Replacements in a nanobody against a cold-shock domain protein

The binder covered a face of the CSD (cold-shock domain) protein from Ligilactobacillus agilis where the strands expose tyrosine and phenylalanine rings, bordered by lysine-rich loops and short helical stretches. It was a nanobody of 118 residues, numbered here sequentially and not by an antibody scheme.

Target sequence: MLTGVIDTFETEKGYGFIKPDDSRDKVFMYYTALKQGDFKTLSPGQKVKFLIMEGKKGPQAVMVELID

Starting nanobody: QVKLEESGGGLVQAGGSLRLSCAASGSTDIILIMGWFRQAPGKEREFVADIMVDDGSTYYADSVKGRFTIYRDNYKNTVYLQMNSLKPEDTAVYYCNALSFRNYEEYWGQGTQVTVSS

The two are predicted to dock like this:
């Protein structure tokens, strides 16, 4: 799994972005990608692990988990 | 480049229904998510609903959940907002919005007025 941090997450509209630790470009994350917990508590700088799914509309973060 | 055109706004009595349409044209293959925002006079623009183009997943603001339904027509690049059980509080200009996956650029329509009378 990849690691990164929440770059932004706009809880009002249910999506945001992850900044991967490996210096690649930020990746879109819809709220449904969060495995556990409440997406309304996501905030910038939180550490995450995740996978990238390559879809028809570009890469998306999936299987997102907060890590400590 | 993407162009968004809203239609379907108007005057309706409380308890009534309207359906808004947002037609996307141009480079529509880069659209990742489409949705609706609204702005009442003197208030900040607020989120209403969005829909993921790939799998149809949706998200709704709490104030419209259960009354509004967002859906899309796969062949026409058109997103609809079915608004039922309308309240005077729903009176606003409704804006269509799209996010492209290319540089995550946002596109906005020019808005359509919805007025709900008591």
């Amino acid at each position: 799994m990849l690691t990164g941090v929440i770059d932004t997450f706009e809880t009002e509209k249910g999506y945001g972005f992850i900044k991967p630790d490996d210096s690649r470009d930020k990746v879109f994350m819809y709220y449904t990608a969060l495995k556990q917990g409440d997406f309304k508590t996501l905030s910038p700088g939180q550490k995450v692990k995740f996978l990238i799914m390559e879809g028809k509309k570009g890469p998306q973060a999936v299987m997102v988990e907060l890590i400590d | 480049q993407v162009k968004l055109e809203e239609s379907g706004g108007g005057l309706v009595q409380a308890g009534g229904s309207l359906r808004l349409s947002c037609a996307a044209s141009g480079s529509t293959d880069i659209i990742l998510i489409m949705g609706w925002f609204r702005q009442a006079p003197g208030k900040e623009r607020e989120f209403v609903a969005d829909i993921m183009v790939d799998d149809g997943s949706t998200y709704y603001a709490d104030s419209v959940k259960g009354r509004f339904t967002i859906y899309r027509d796969n062949y026409k690049n058109t997103v609809y907002l079915q608004m039922n059980s309308l309240k005077p509080e729903d009176t606003a200009v409704y804006y269509c919005n799209a996010l492209s996956f290319r540089n995550y650029e946002e596109y906005w329509g020019q808005g359509t007025q919805v007025t709900v009378s008591s």

All structures and changes in binding described here were predicted, and none was measured. In the starting model, the binder's three loops, CDR1, CDR2 and CDR3, lay over target Tyr15, Phe17, Phe28 and Tyr30. From the binder's framework, Phe47 rested against target Glu12 and Lys13, and Asp62 formed a salt bridge with target Lys40.

Round 1 put glycine in place of Glu106, a CDR3 residue that formed a salt bridge with target Lys13 and a hydrogen bond with target Tyr15. When glycine was introduced, the predicted complex was far weaker, and the starting design was retained. The variant could not be placed reliably on the target. Losing the carboxylate probably cost both polar links, and glycine may also have loosened the loop.

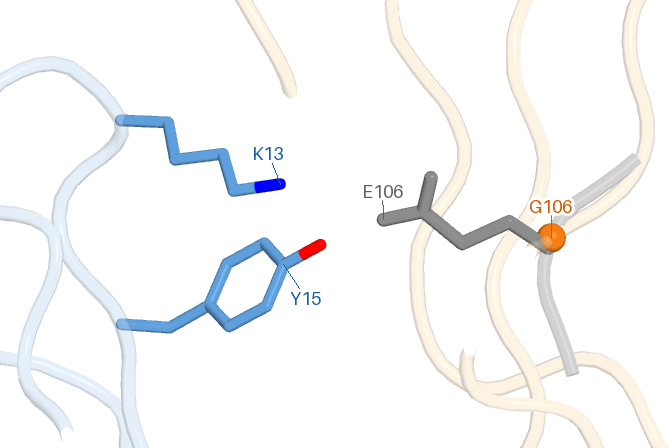
Glycine (orange) in place of Glu106 (gray), laid onto the earlier pose, with target Lys13 and Tyr15 (blue). The close-ups each come from a single predicted structure, whose polar contacts are dashed; a bond that most other predictions lack is treated as absent in the text.

Round 2 put methionine in place of Val53, which sat in CDR2 and only grazed target Lys57. The variant behaved as an improved binder in the prediction and became the best design so far. Methionine was just as marginal against Lys57, and the backbone hydrogen bond from binder Asp29 to that lysine disappeared. The contacts did not explain the gain.

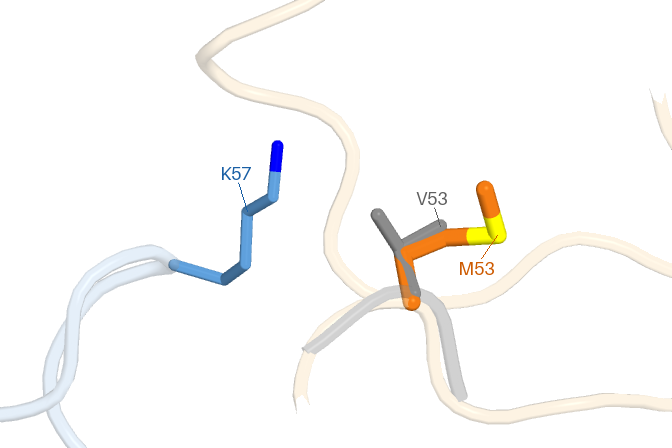
Methionine in place of Val53, with target Lys57.

Round 3 tried tyrosine in place of Phe101, whose ring in CDR3 lay against target Lys57 and Gly58. Carrying tyrosine, the binder was essentially unchanged in predicted binding relative to the best design so far, and the replacement was not kept. The new ring met the same residues, suggesting that its hydroxyl added little.

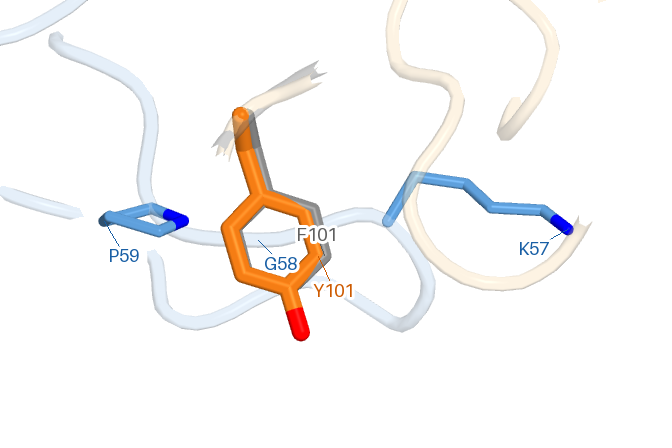
Tyrosine in place of Phe101, with target Lys57, Gly58 and Pro59.

Round 4 introduced arginine in place of Asp50, a CDR2 residue hydrogen-bonded to target Tyr30. Binding after this replacement was, by prediction, sharply reduced, and aspartate stayed. No dependable bound arrangement emerged. A long, positive side chain probably could not reproduce the short carboxylate's hydrogen bond in the available space.

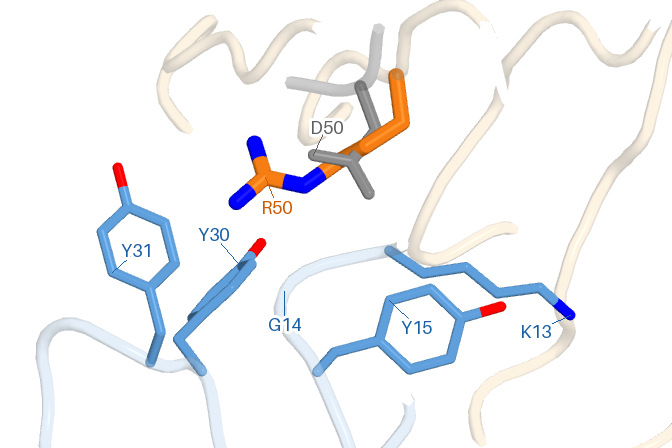
Arginine in place of Asp50, with target Lys13, Tyr15, Tyr30 and Tyr31.

Round 5 put phenylalanine in place of Leu32, which reached from CDR1 to target Phe28 and Gln60. Carrying phenylalanine, the binder formed a modelled interaction far weaker than that of the best design so far, so leucine remained. The variant's position on the target was uncertain. A rigid ring may have been too bulky for the space leucine filled.

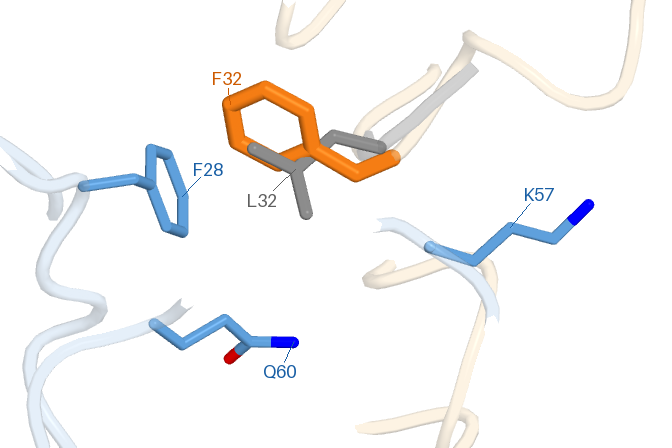
Phenylalanine in place of Leu32, laid onto the earlier pose, with target Phe28, Lys57 and Gln60.

Round 6 combined valine in place of Ile33, leucine in place of Met52, serine in place of Asp54 and tyrosine in place of Phe101. In CDR1, Ile33 had touched target Tyr15, Phe28 and Tyr30. In CDR2, Met52 had lain on target Phe28 and Tyr30, while Asp54 had touched target Lys57 and hydrogen-bonded to Gln60. Binder Phe101 had met target Lys57 and Gly58. The predicted outcome, against the best design so far, was a gain, and all four replacements were carried forward.

Val33 kept target Tyr15 and Phe28, Leu52 kept both of methionine's partners, Ser54 retained the bond to target Gln60, and Tyr101 shifted to target Gly58 and Pro59. Elsewhere, framework Phe37 met target Lys13, binder Asp50 settled against target Tyr30, and binder Leu32 left target Gln60. Shorter side chains may have let the binder seat better on the aromatic face, but no single replacement could be credited.

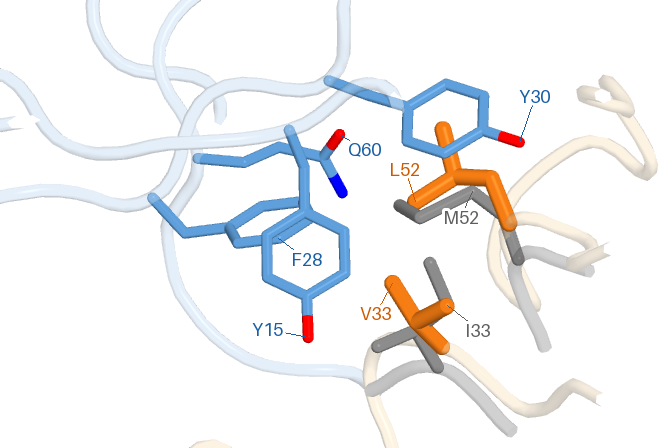
Valine in place of Ile33 and leucine in place of Met52, with target Tyr15, Phe28, Tyr30 and Gln60.

Round 7 tried leucine in place of Ile30, a CDR1 residue without a consistent target contact. When leucine was introduced, the predicted complex was about as tight as before, and isoleucine stayed. Leu30 reached target Lys57, but binder Tyr104 lost its packing against target Phe28 and its bond to that residue's backbone. These changes may have offset each other.

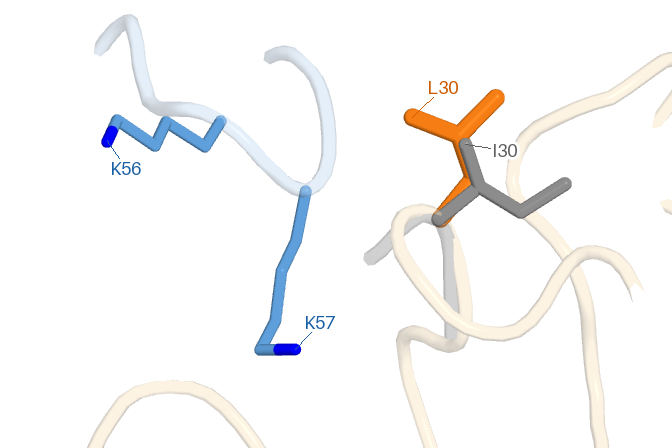
Leucine in place of Ile30, with target Lys56 and Lys57.

Round 8 combined aspartate in place of Ile31, tyrosine in place of Leu32, threonine in place of Leu52 and isoleucine in place of Tyr104. In CDR1, Ile31 had brushed target Lys57, and Leu32 had touched target Phe28 and Lys57. Binder Leu52 had covered target Phe28 and Tyr30. In CDR3, Tyr104 had lain against target Phe17, Lys26 and Phe28, hydrogen-bonding to the backbone of Lys26 and Phe28. The variant behaved as a severely compromised binder in the prediction and was dropped. It had no well-defined placement. Losing Tyr104's ring and hydroxyl was one plausible cause and crowding at position 32 another, but the effects could not be separated.

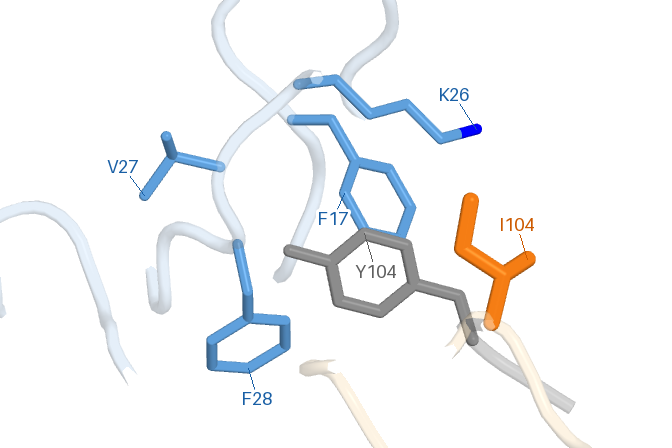
Isoleucine in place of Tyr104, laid onto the earlier pose, with target Phe17, Lys26, Val27 and Phe28.

Round 9 put isoleucine in place of Leu52, the CDR2 side chain resting on target Phe28 and Tyr30. Carrying isoleucine, the binder was greatly impaired in predicted binding relative to the best design so far, and leucine was retained. Ile52 still touched both rings, so the contacts alone did not account for the loss. Branching next to the backbone, which leucine and methionine both lack, may have fitted poorly.

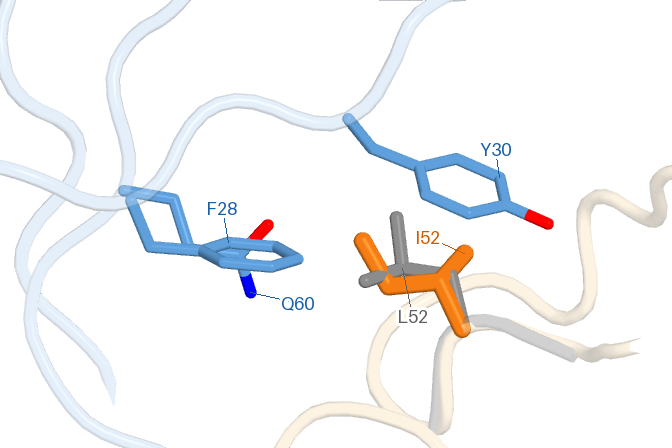
Isoleucine in place of Leu52, with target Phe28, Tyr30 and Gln60.

Round 10 introduced glycine in place of Leu99, which extended from CDR3 onto target Tyr15 and Phe28. Computed binding after this replacement was much reduced, and leucine stayed. The model gave no trustworthy placement. Removing the side chain probably left a hollow over the rings and made the loop more flexible.

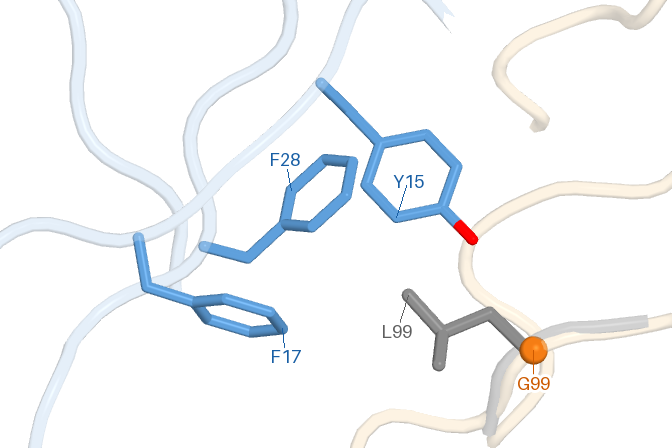
Glycine in place of Leu99, laid onto the earlier pose, with target Tyr15, Phe17 and Phe28.

Round 11 tried isoleucine in place of Asp50, which by then held target Tyr30 through packing and through side-chain and backbone hydrogen bonds. Carrying isoleucine, the binder formed a predicted interaction much weaker than that of the best design so far, and the variant was set aside. Ile50 touched target Tyr15 and Tyr30 but made no hydrogen bond. Binder Val33 lost target Tyr15, while target Tyr30 lost its packing with binder Ser57 and its backbone bond with binder Tyr59. Together with the arginine result, this suggested a need for a small hydrogen-bonding side chain here.

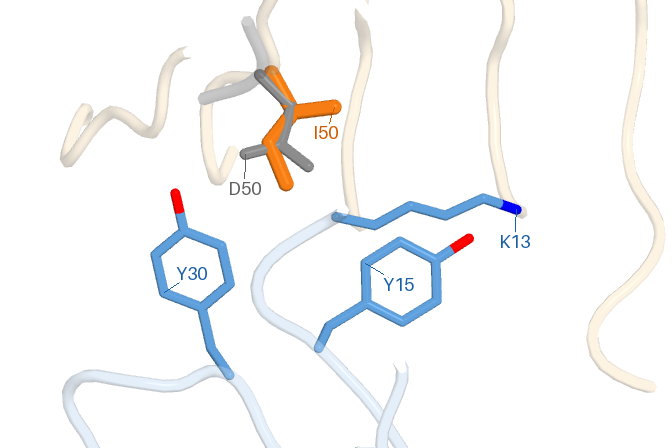
Isoleucine in place of Asp50, with target Lys13, Tyr15 and Tyr30.

Round 12 put phenylalanine in place of Ser57, a CDR2 residue that lay against target Tyr30 and made a backbone hydrogen bond to it. The computed outcome, against the best design so far, was a large loss, so serine remained. Phe57 kept those contacts and added target Thr32, while binder Asp50 no longer packed against Tyr30. The ring may have disturbed the fit around that tyrosine, despite touching more of the target.

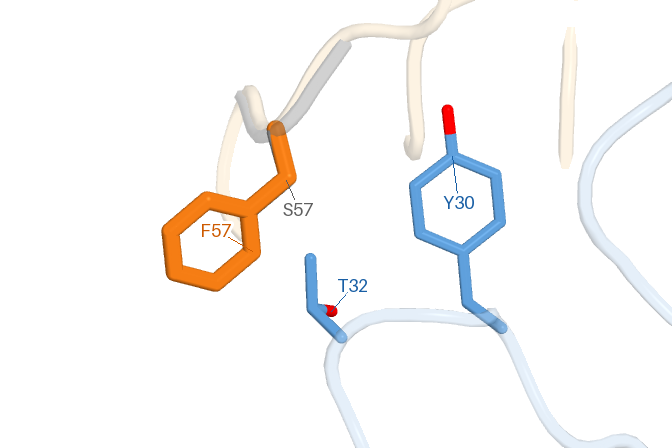
Phenylalanine in place of Ser57, with target Tyr30 and Thr32.

Round 13 introduced lysine in place of Tyr59. This CDR2 tyrosine nestled among target Glu12, Lys13, Gly14, Tyr31 and Phe39, hydrogen-bonded to the backbone of target Thr11, and made a backbone bond to target Tyr30. When lysine was introduced, the modelled complex was far weaker, and tyrosine was kept. No convincing bound structure was obtained. A flexible, charged chain was probably a poor substitute for a flat ring, particularly beside target Lys13.

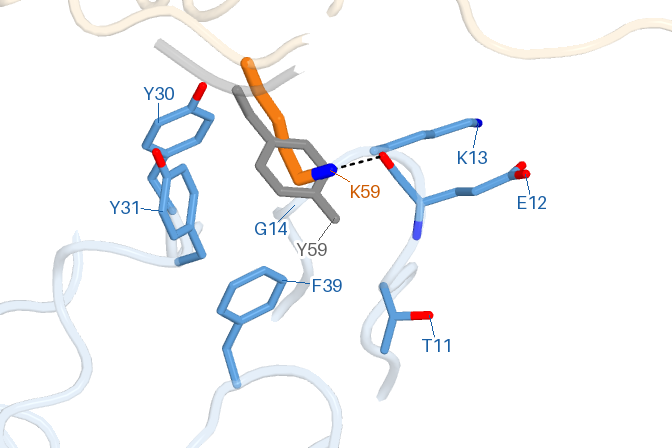
Lysine in place of Tyr59, with target Thr11, Glu12, Lys13, Gly14, Tyr30, Tyr31 and Phe39.

Round 14 tried proline in place of Leu52, again at the contact with target Phe28 and Tyr30. Binding after this replacement was expected to fall steeply, and leucine stayed. The binder's placement was unresolved. Proline lacks leucine's reach and restricts the backbone, which fitted the idea that this position disfavors bulk close to the main chain.

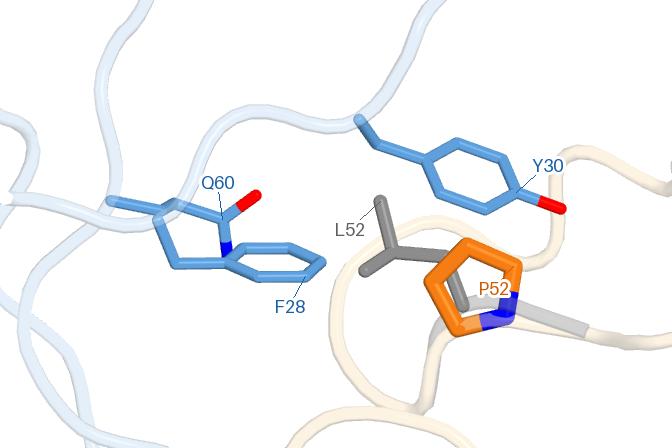
Proline in place of Leu52, laid onto the earlier pose, with target Phe28, Tyr30 and Gln60.

Round 15 put serine in place of Asp29, a CDR1 residue that only skimmed target Lys56 and Lys57. Carrying serine, the binder was about unchanged in predicted binding, and the replacement was not adopted. Ser29 was equally peripheral, so the negative charge apparently contributed little despite the nearby lysines.

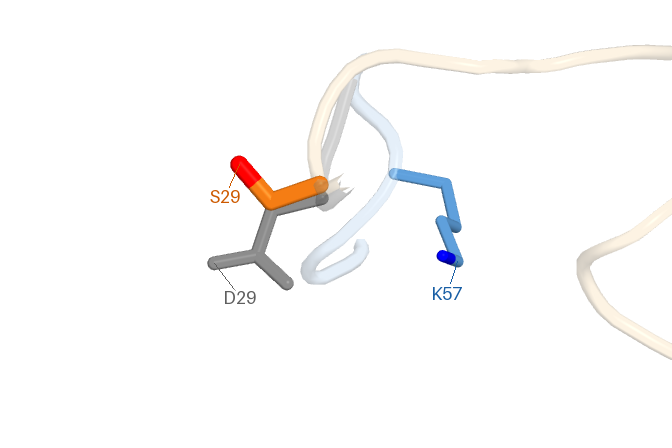
Serine in place of Asp29, with target Lys57.

Round 16 introduced asparagine in place of Tyr59, whose ring lay between the target's Thr11 to Gly14 stretch and its Tyr31 and Phe39. Predicted binding after this replacement was greatly reduced, and tyrosine remained. The variant found no reliable seat. Asparagine can form hydrogen bonds, but it was probably too short to reach Thr11 and, like lysine, offered no ring to fill the site.

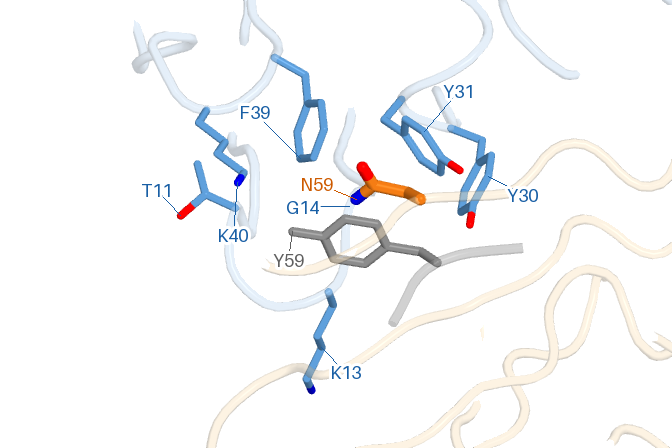
Asparagine in place of Tyr59, with target Thr11, Lys13, Gly14, Tyr30, Tyr31 and Phe39.

Round 17 tried leucine in place of Ser100, a CDR3 residue with no lasting target contact. Carrying leucine, the binder formed a predicted interaction stronger than that of the best design so far, and the replacement was carried forward. Leu100 made no lasting contact either. Binder Ile30 and Ser54 now touched target Lys57, while binder Glu106 came near the like charge of target Glu10. Packing was lost between binder Asp50 and target Tyr30, and between binder Tyr101 and target Gly58. These mixed changes gave no clear explanation, although an indirect effect on loop shape was possible.

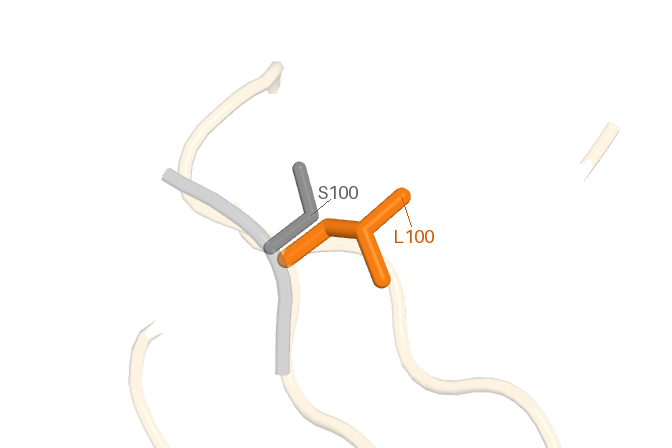
Leucine in place of Ser100, with no target residue close enough to be drawn.

Round 18 put phenylalanine in place of Val33, which sat in CDR1 against target Tyr15 and Phe28. The predicted outcome, against the best design so far, was a large loss, and valine stayed. The complex could not be modelled with confidence. Since isoleucine and valine had both been accommodated, the larger ring probably overfilled the space.

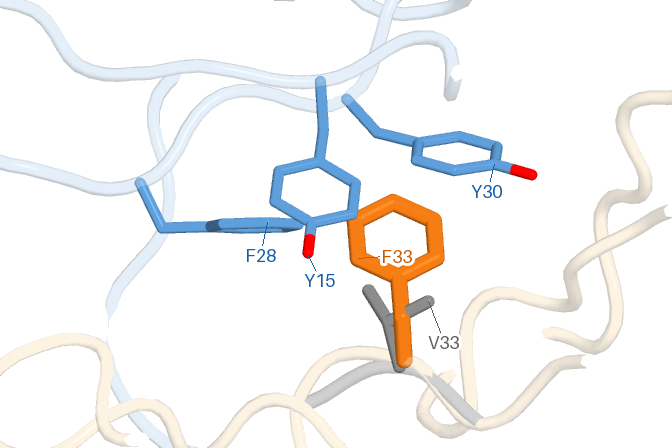
Phenylalanine in place of Val33, laid onto the earlier pose, with target Tyr15, Phe28 and Tyr30.

The best design overall came from round 17 and carried Val33, Leu52, Met53, Ser54, Leu100 and Tyr101. Its predicted binding was far better than that of the start, and its interface was modelled with confidence.

Final nanobody: QVKLEESGGGLVQAGGSLRLSCAASGSTDIILVMGWFRQAPGKEREFVADILMSDGSTYYADSVKGRFTIYRDNYKNTVYLQMNSLKPEDTAVYYCNALLYRNYEEYWGQGTQVTVSS

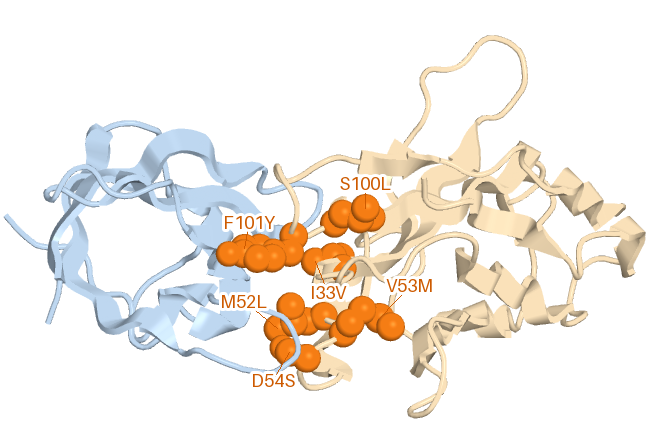
The whole final complex, with the target in pale blue, the binder in pale orange and the side chains that differ from the start as orange spheres.

The predictions favored covering target Tyr15, Phe28 and Tyr30 with aliphatic side chains of closely matched size and shape: leucine at binder positions 32, 52 and 99, and valine at 33. Around these, they favored binder Asp50 and a small Ser57 at target Tyr30, binder Tyr59 reaching to the backbone of target Thr11, and binder Glu106 pairing with target Lys13 and Tyr15. Binder Tyr104 also lay across the aromatic face, although it was never replaced alone. Near the target's Lys57 loop, binder positions 29, 30 and 101 tolerated modest replacements, and methionine at 53 and leucine at 100 improved predicted binding with little or no direct contact. The predictions argued against aromatic rings at 32, 33 or 57, isoleucine or proline at 52, glycine at 99 or 106, and giving up either the aspartate at 50 or the tyrosine at 59.